Designing a minibinder against an RES domain-containing protein

The target is an RES domain-containing protein from Gammaproteobacteria.

Target sequence: MTLAYRVADRRHPLFDGGGAALRGARWNSVGRRVIYACDTLAGAMLEVLAHLPTTRFPRHHAYIRIEIPAAVSCLTADLTELPDWSAPESPAARRYGDRWLGERRACVLHVPSVIVPEGCNLLINPLHPEFEHLRASAPLDLHWDARLFGSDV

Starting binder sequence: MSEEEKEEKRKRYYRGMEIFATVMLTILNMKKEAGDNKEKVKELKEVLKEVQEKAKAFFAQFPDLDEQ

Structure prediction before any mutation:
Amino acid sequence: MTLAYRVADRRHPLFDGGGAALRGARWNSVGRRVIYACDTLAGAMLEVLAHLPTTRFPRHHAYIRIEIPAAVSCLTADLTELPDWSAPESPAARRYGDRWLGERRACVLHVPSVIVPEGCNLLINPLHPEFEHLRASAPLDLHWDARLFGSDV
Amino acid sequence: MSEEEKEEKRKRYYRGMEIFATVMLTILNMKKEAGDNKEKVKELKEVLKEVQEKAKAFFAQFPDLDEQ
Repeated sequence: MTLAYRVADRRHPLFDGGGAALRGARWNSVGRRVIYACDTLAGAMLEVLAHLPTTRFPRHHAYIRIEIPAAVSCLTADLTELPDWSAPESPAARRYGDRWLGERRACVLHVPSVIVPEGCNLLINPLHPEFEHLRASAPLDLHWDARLFGSDV
Repeated sequence: MSEEEKEEKRKRYYRGMEIFATVMLTILNMKKEAGDNKEKVKELKEVLKEVQEKAKAFFAQFPDLDEQ
């Protein structure tokens, strides 16, 4: 059993991959459902803040705890094939993620993080057959401290 | 290092300070709100420790700025 954490805007479903599909992200093109998570709550909180504009604050963000059974398939992204993955809007990272999603090789993909050294982000493919074995909590409150940030989002 | 590179390094450093401080303060607030829930308080202490370790690793990239 592995735990993962997702911090996201609670005004939308947190466990369907819809947010990533709507806007695209580092590892997926627009139109592709994928759930972004981290192996720690700390990492998930840091990731969401790192991706917000400096003048915005994630007032509506909550978190979920995701239980990933040991039998669920996992892969790790091979960074030797991805020299520019950390660049803004990396085409290589996006192509890699899109390919992994389309091939359905594993339910979970471990990918690197820009803000969290040696941290491990997770991509979860909601269209993978094993996804039905994952469990997510109801949204849990984050009592965000806004003293150091600008306007609410 | 060019002046543009120095300025970008400073922006990353101060942005990191803001992010890590915000997460630490948020976790501390959540711990206060948990009150007598000892299991939740223990969980949040572990999360705070994780943030501190990640901050240490992040700021190691800026030794000339972090000393100030």

Every structure here, and every verdict on whether a change strengthens, weakens or maintains binding, is computed rather than measured.

1. Problem: What happens when the binder takes isoleucine in place of Glu18, leucine in place of Ile19 and histidine in place of Phe58? Solution: The predicted effect is strongly negative, and the starting design remains the template. In that design, Glu18 rests against the target's Leu148 and Phe149, Ile19 against its Leu46, Leu49 and Ala50, and Phe58 against its Ile115. The mutant cannot be placed reliably on the target. Several hydrophobic contacts are at stake together, so no single replacement can be blamed.

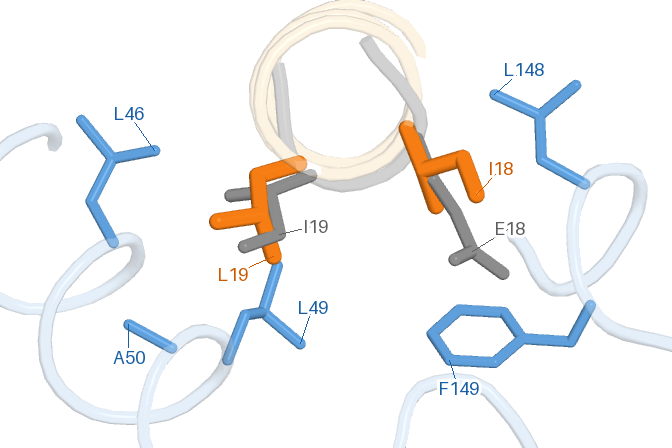
Binder replacements at Glu18 and Ile19 near the target's Leu46, Leu49, Leu148 and Phe149, with old side chains gray, new ones orange and target residues blue. In every panel, a dashed line is a polar contact in that particular model; some don't hold up in repeat predictions, and the text doesn't count them.

2. Problem: How does the binder's first helix respond to glutamate in place of Arg15, methionine in place of Leu25 and alanine in place of Asn29? Solution: The mutant underperforms badly in silico, with no convincing bound position. Arg15 normally hydrogen-bonds to the target's backbone at Leu49 and Leu52, Leu25 lies against its Asp145 and Arg147, and Asn29 hydrogen-bonds to that same aspartate. Neither glutamate nor alanine has a side chain that donates hydrogen bonds, so lost polar anchors are a plausible cause.

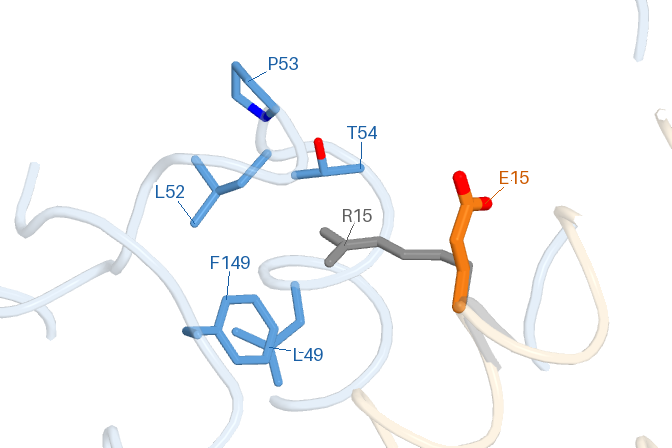
Glutamate in place of binder Arg15, overlaid on the template's pose near the target's Leu49, Leu52 and Thr54.

3. Problem: What about tyrosine in place of Glu50 and valine in place of Lys54, both on the binder's second helix? Solution: The pair is expected to hurt. Tyr50 keeps glutamate's contacts with the target's Thr40 and Ala42. Lysine reaches the target's Leu46 and Val116, whereas the shorter valine touches only Val116. That lost reach may outweigh a new hydrogen bond from binder Asn29 to the target's His143 backbone.

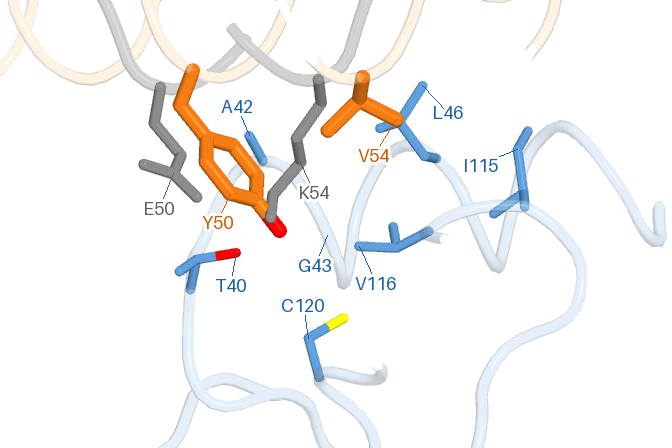
Tyrosine and valine at binder positions 50 and 54, with the target's Thr40, Ala42, Leu46 and Val116.

4. Problem: What does isoleucine in place of the binder's Glu50 do alone? Solution: By the model, this mutant is far less likely to bind, and its position on the target becomes uncertain. Isoleucine branches right next to the backbone, which may fit poorly where glutamate lies against the target's Thr40 and Ala42. Lost charge is a weaker explanation, since the mutant with neutral tyrosine here still docks.

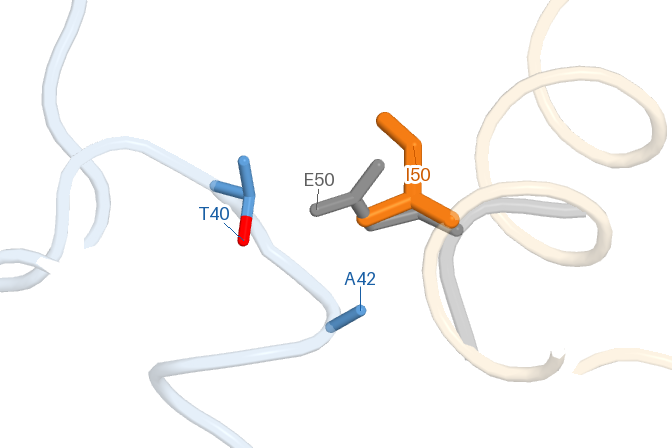
Isoleucine in place of binder Glu50, overlaid on the template's pose beside the target's Thr40 and Ala42.

5. Problem: How does the binder fare with alanine in place of Val23? Solution: It underperforms by a wide margin in silico. Val23, midway along the first helix, presses against the target's Met45 and Leu46. Alanine suits helices well but has two fewer methyl groups, and with it no dependable complex emerges. The likely reason is a gap in the hydrophobic center of the interface.

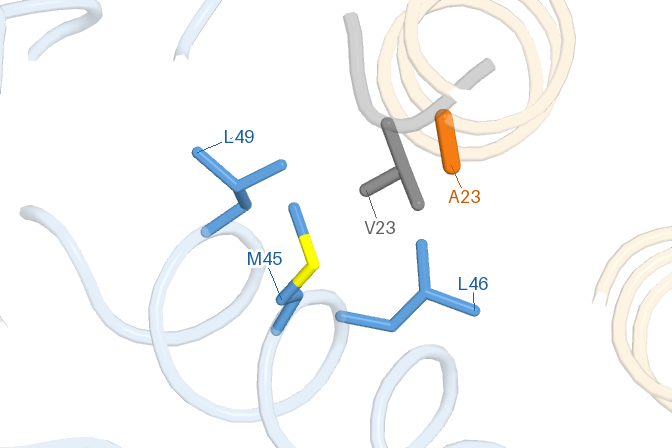
Alanine in place of binder Val23, with the target's Met45, Leu46 and Leu49.

6. Problem: What follows from giving the binder glutamine in place of Lys9, leucine in place of Val47 and glutamate in place of Pro63? Solution: These replacements are expected to hurt a great deal, and the model cannot settle on a binding mode. Of the original residues, only Val47 consistently touches the target, at Leu41 and Ala42. A longer leucine may crowd that spot, although the other replacements could act indirectly through the binder's fold.

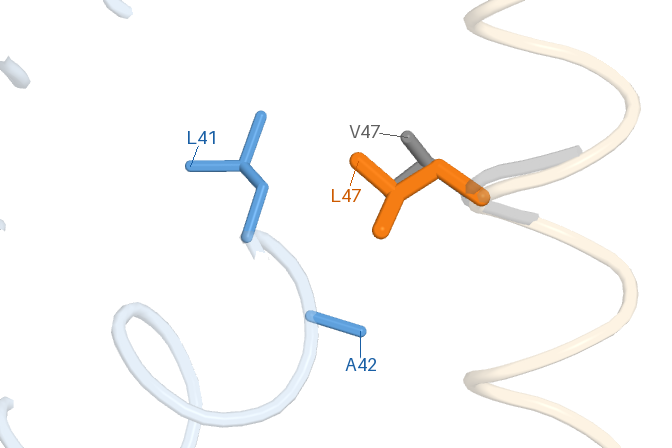
Leucine in place of binder Val47, overlaid on the template's pose next to the target's Leu41 and Ala42.

7. Problem: Next, what if the binder carries tryptophan in place of Glu18, phenylalanine in place of Lys40 and valine in place of Gln61? Solution: The predicted effect is large and negative, with no trustworthy docked structure. Tryptophan adds considerable bulk beside the target's Leu148 and Phe149, and phenylalanine cannot reproduce Lys40's hydrogen bond to the target's Tyr63. Gln61 only grazes the target's Pro117, making it the least obvious suspect.

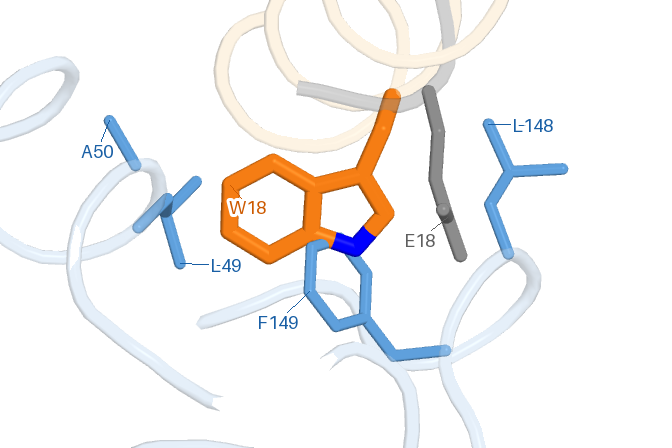
Tryptophan in place of binder Glu18, overlaid on the template's pose near the target's Leu148 and Phe149.

8. Problem: What is the effect of leucine in place of the binder's Phe58? Solution: The mutant is much less likely to bind, by the model, and finds no secure placement. Phe58 sits late in the second helix, against the target's Ile115. Leucine is also hydrophobic, so the result suggests that the size and flat shape of the ring matter here.

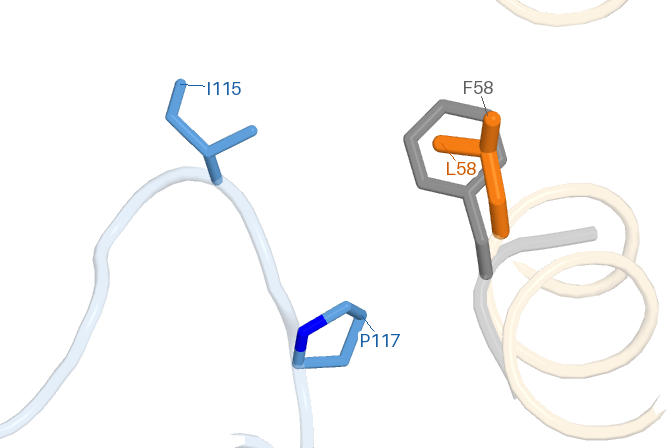
Leucine in place of binder Phe58, with the target's Ile115 and Pro117.

9. Problem: How does the binder do with tyrosine in place of Phe20, serine in place of Glu33 and tyrosine in place of Phe58? Solution: It greatly outperforms the template in silico and takes over that role. Tyr20 keeps the contact with the target's Leu46, adds one with Ile115 and hydrogen-bonds to the Ile115 backbone. Tyr58 extends from the target's Ile115 to Pro117, and Ser33 adds a hydrogen bond to its His143. Binder Ile19 also picks up Ile115, and Asn29 picks up His143. Tyrosine seems to suit a hydrophobic loop with an available backbone, but the replacements share the credit.

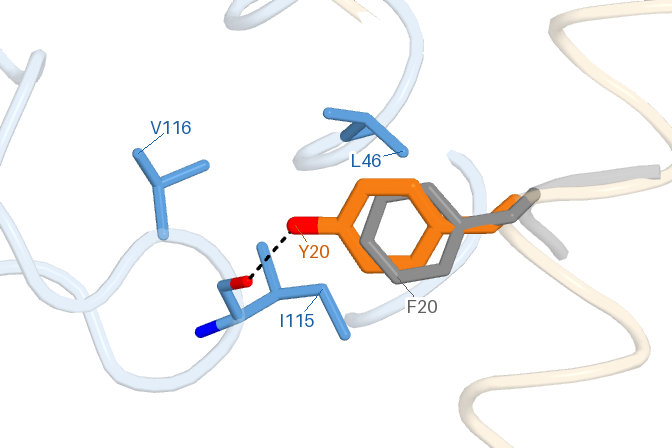
Tyrosine in place of binder Phe20, with the target's Leu46, Ile115 and Val116.

10. Problem: On this template, what comes of asparagine in place of binder Leu25 and glutamine in place of binder Glu50? Solution: The predicted effect is sharply negative. Leu25 covers the target's Asp145, Arg147 and Leu148, while Asn25 makes no lasting contact. Binder Asn29 also stops resting against the target's His143. Gln50 touches the target's Thr40 just as glutamate does, so the contacts point toward position 25.

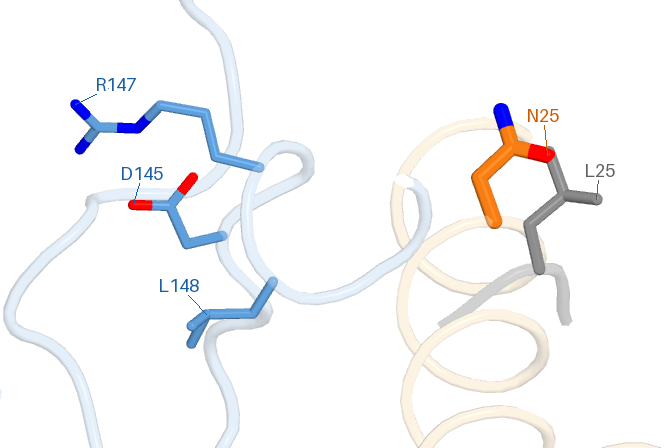
Asparagine in place of binder Leu25, with the target's Asp145, Arg147 and Leu148.

11. Problem: What happens to the binder with alanine in place of Met30, phenylalanine in place of Lys40 and valine in place of Tyr58? Solution: The model rates it far less likely to bind and gives no reliable complex. Met30 lies against the target's Leu142 and His143, and Tyr58 against its Ile115 and Pro117. Both shrink considerably, while position 40 again cannot hydrogen-bond to the target's Tyr63. Any of these losses could contribute.

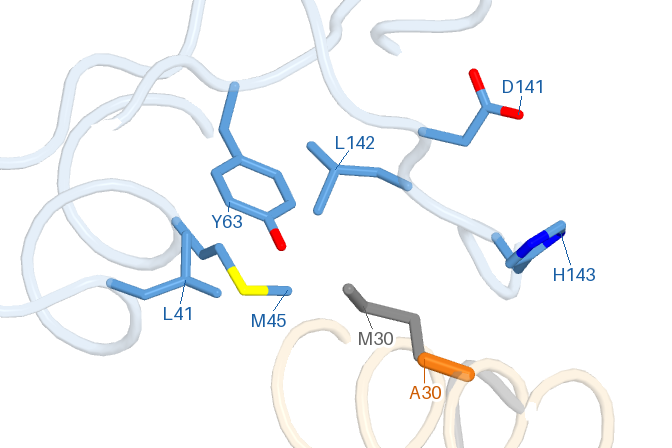
Alanine in place of binder Met30, overlaid on the template's pose near the target's Leu142 and His143.

12. Problem: And a binder with leucine in place of Ala21, tyrosine in place of Lys40 and serine in place of Glu50? Solution: This combination is expected to hurt severely. Ala21 only brushes the target's Leu148, whereas Leu21 meets Met45, Leu46 and Leu148, but with the binder docked differently. Tyr40 and Ser50 no longer hold on to the target's Tyr63 and Thr40, respectively. Leucine's new contacts may therefore reflect a displaced binder more than an improved fit.

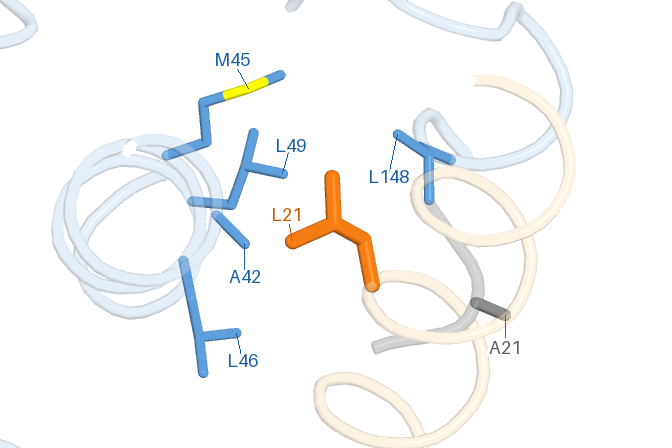
Leucine in place of binder Ala21, with the target's Met45, Leu46 and Leu148.

13. Problem: What results from proline in place of Glu18, glutamate in place of Ser33 and tyrosine in place of Lys54 in the binder? Solution: The mutant heavily underperforms in silico, leaving its bound position unresolved. Ser33's hydrogen bond to the target's His143 is at stake, as is the salt bridge Lys54 makes with its Glu118 in this template. Glu18 hardly touches the target now, but it lies within a helix. Proline lacks the backbone hydrogen a helix needs, making it a natural suspect.

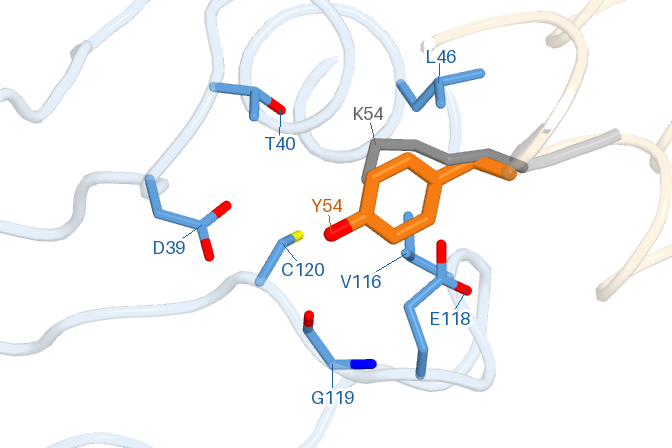
Tyrosine in place of binder Lys54, overlaid on the template's pose near the target's Thr40, Leu46, Val116 and Glu118.

14. Problem: What does asparagine in place of binder Leu25 do by itself? Solution: Its predicted effect is negative, though less so than in mutant 10. This time Asn25 touches and hydrogen-bonds to the target's Asp145, but it gives up leucine's contacts with Arg147 and Leu148. The polar bond apparently does not repay the lost nonpolar coverage.

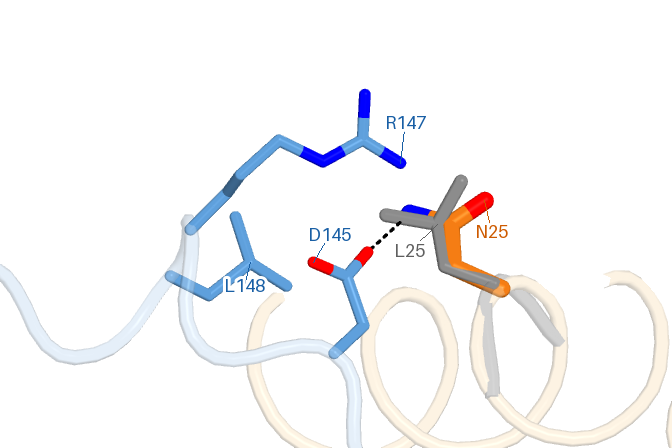
Asparagine at binder position 25, near the target's Asp145, Arg147 and Leu148.

15. Problem: How does the binder respond to phenylalanine in place of Tyr20, histidine in place of Lys54 and phenylalanine in place of Tyr58? Solution: It becomes much less likely to bind, by the model. Phe20 cannot hydrogen-bond to the target's Ile115 backbone, and Phe58 loses the target's Pro117. His54 keeps lysine's packing but trades the salt bridge with the target's Glu118 for a hydrogen bond. Binder Leu25 and Thr26 also lose their hold on the target's Asp145, and Leu25 on Arg147. This fits a role for the tyrosines without isolating it.

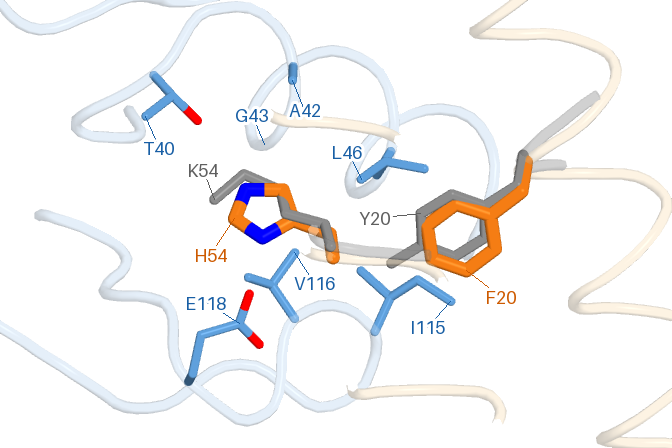
Phenylalanine and histidine at binder positions 20 and 54, with the target's Leu46, Ile115, Val116 and Glu118.

16. Problem: What about tyrosine in place of binder Lys54, with nothing else changed? Solution: This replacement is expected to help, and it enters the template. Like lysine, Tyr54 touches the target's Ala42, Leu46 and Val116. The salt bridge to the target's Glu118 gives way to packing, and a hydrogen bond forms with its Thr40. A broad ring with a polar tip seems to suit this mixed surface, even though binder Leu25 and Thr26 lose the same contacts as in mutant 15.

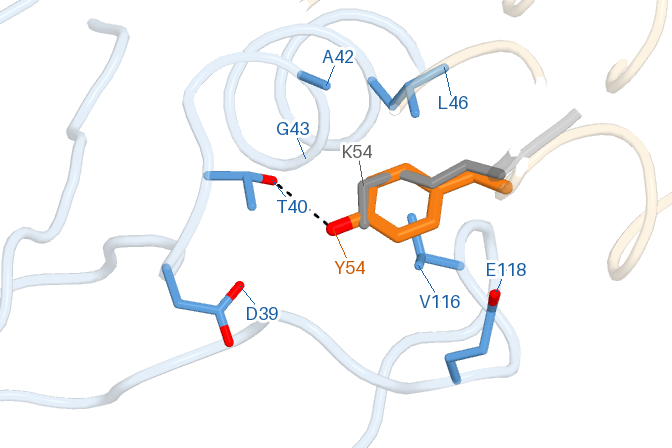
Tyrosine in place of binder Lys54, with the target's Thr40, Ala42, Leu46, Val116 and Glu118.

17. Problem: What happens with glutamate in place of binder Ser33 and glutamine in place of binder Glu50? Solution: The mutant outperforms in silico and becomes the template. Glu33 rests on the target's His143 as serine does, while Gln50 adds the target's Ala42 to its Thr40 contact. Binder Leu25 and Thr26 regain the target's Asp145 and Asn29 hydrogen-bonds to its His143 backbone, although Leu25 loses Leu148. Neither replacement can be credited alone. With Glu33 and Tyr54 both accepted, proline looks more clearly responsible in mutant 13.

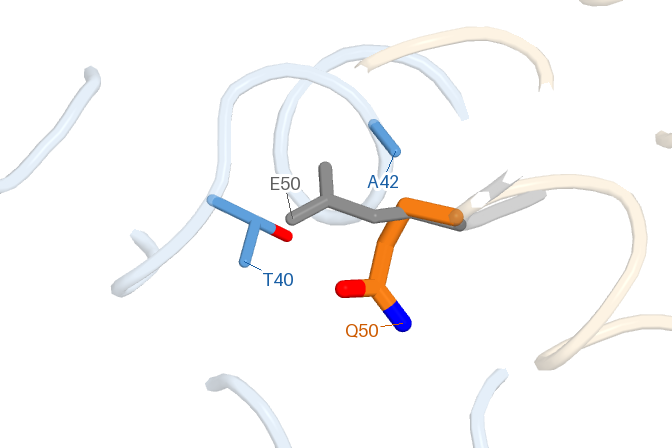
Glutamine in place of binder Glu50, with the target's Thr40 and Ala42.

18. Problem: How does the binder fare with glutamate in place of Met30? Solution: The replacement is expected to hurt greatly, and no credible complex is found. Methionine lays a flexible, nonpolar chain against the target's Leu142 and His143. Glutamate is similar in length, but probably pays heavily for shielding its charge from water there.

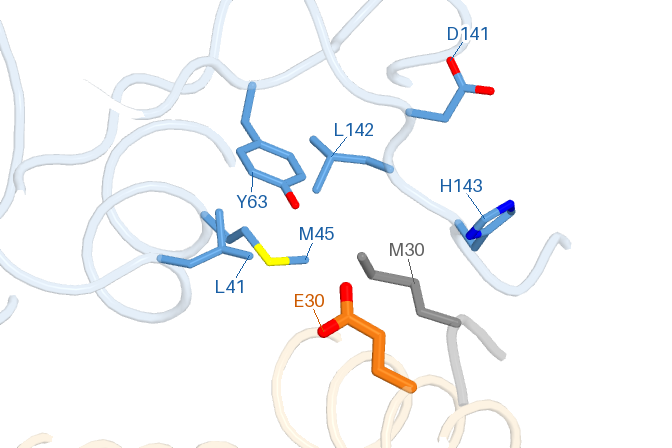
Glutamate in place of binder Met30, with the target's Leu41, Met45, Leu142 and His143.

The best design overall is mutant 17, which far outperforms the start in silico and has a confidently predicted interface. It carries Tyr20, Gln50, Tyr54 and Tyr58, with position 33 back at its original glutamate.

Final binder sequence: MSEEEKEEKRKRYYRGMEIYATVMLTILNMKKEAGDNKEKVKELKEVLKQVQEYAKAYFAQFPDLDEQ

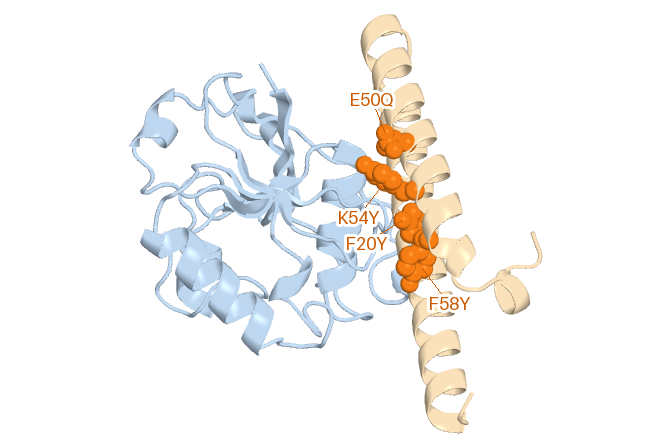
The whole final complex, with the target pale blue, the binder pale orange and side chains that differ from the start as orange spheres.

The predictions favor a binder whose first helix covers the target's Met45, Leu46 and Leu49 with Ile19, Thr22, Val23, Thr26 and Ile27. Binder Leu25 and Met30 extend that coverage along the target's stretch from Leu142 to Arg147, and both do best left nonpolar. Around them, binder Arg15, Asn29 and Lys40 supply hydrogen bonds that look worth keeping, though none is tested alone.

Near the target's loop from Ile115 to Glu118, the model favors tyrosines at binder positions 20, 54 and 58. All offer a ring for packing, and the first two add hydrogen bonds. Only Tyr54 shows its predicted benefit in isolation. Against the target's Leu41, Ala42 and Thr40, the favored design keeps Val47 and Val51 compact and uses an unbranched, polar Gln50.

The clearest things to avoid in the binder, by these predictions, are shrinking Val23, making position 25 polar, charging position 30, putting isoleucine at 50 and removing the aromatic ring at 58. Proline within the first helix and extra bulk at 21 or 47 also look risky, on evidence from combined replacements only.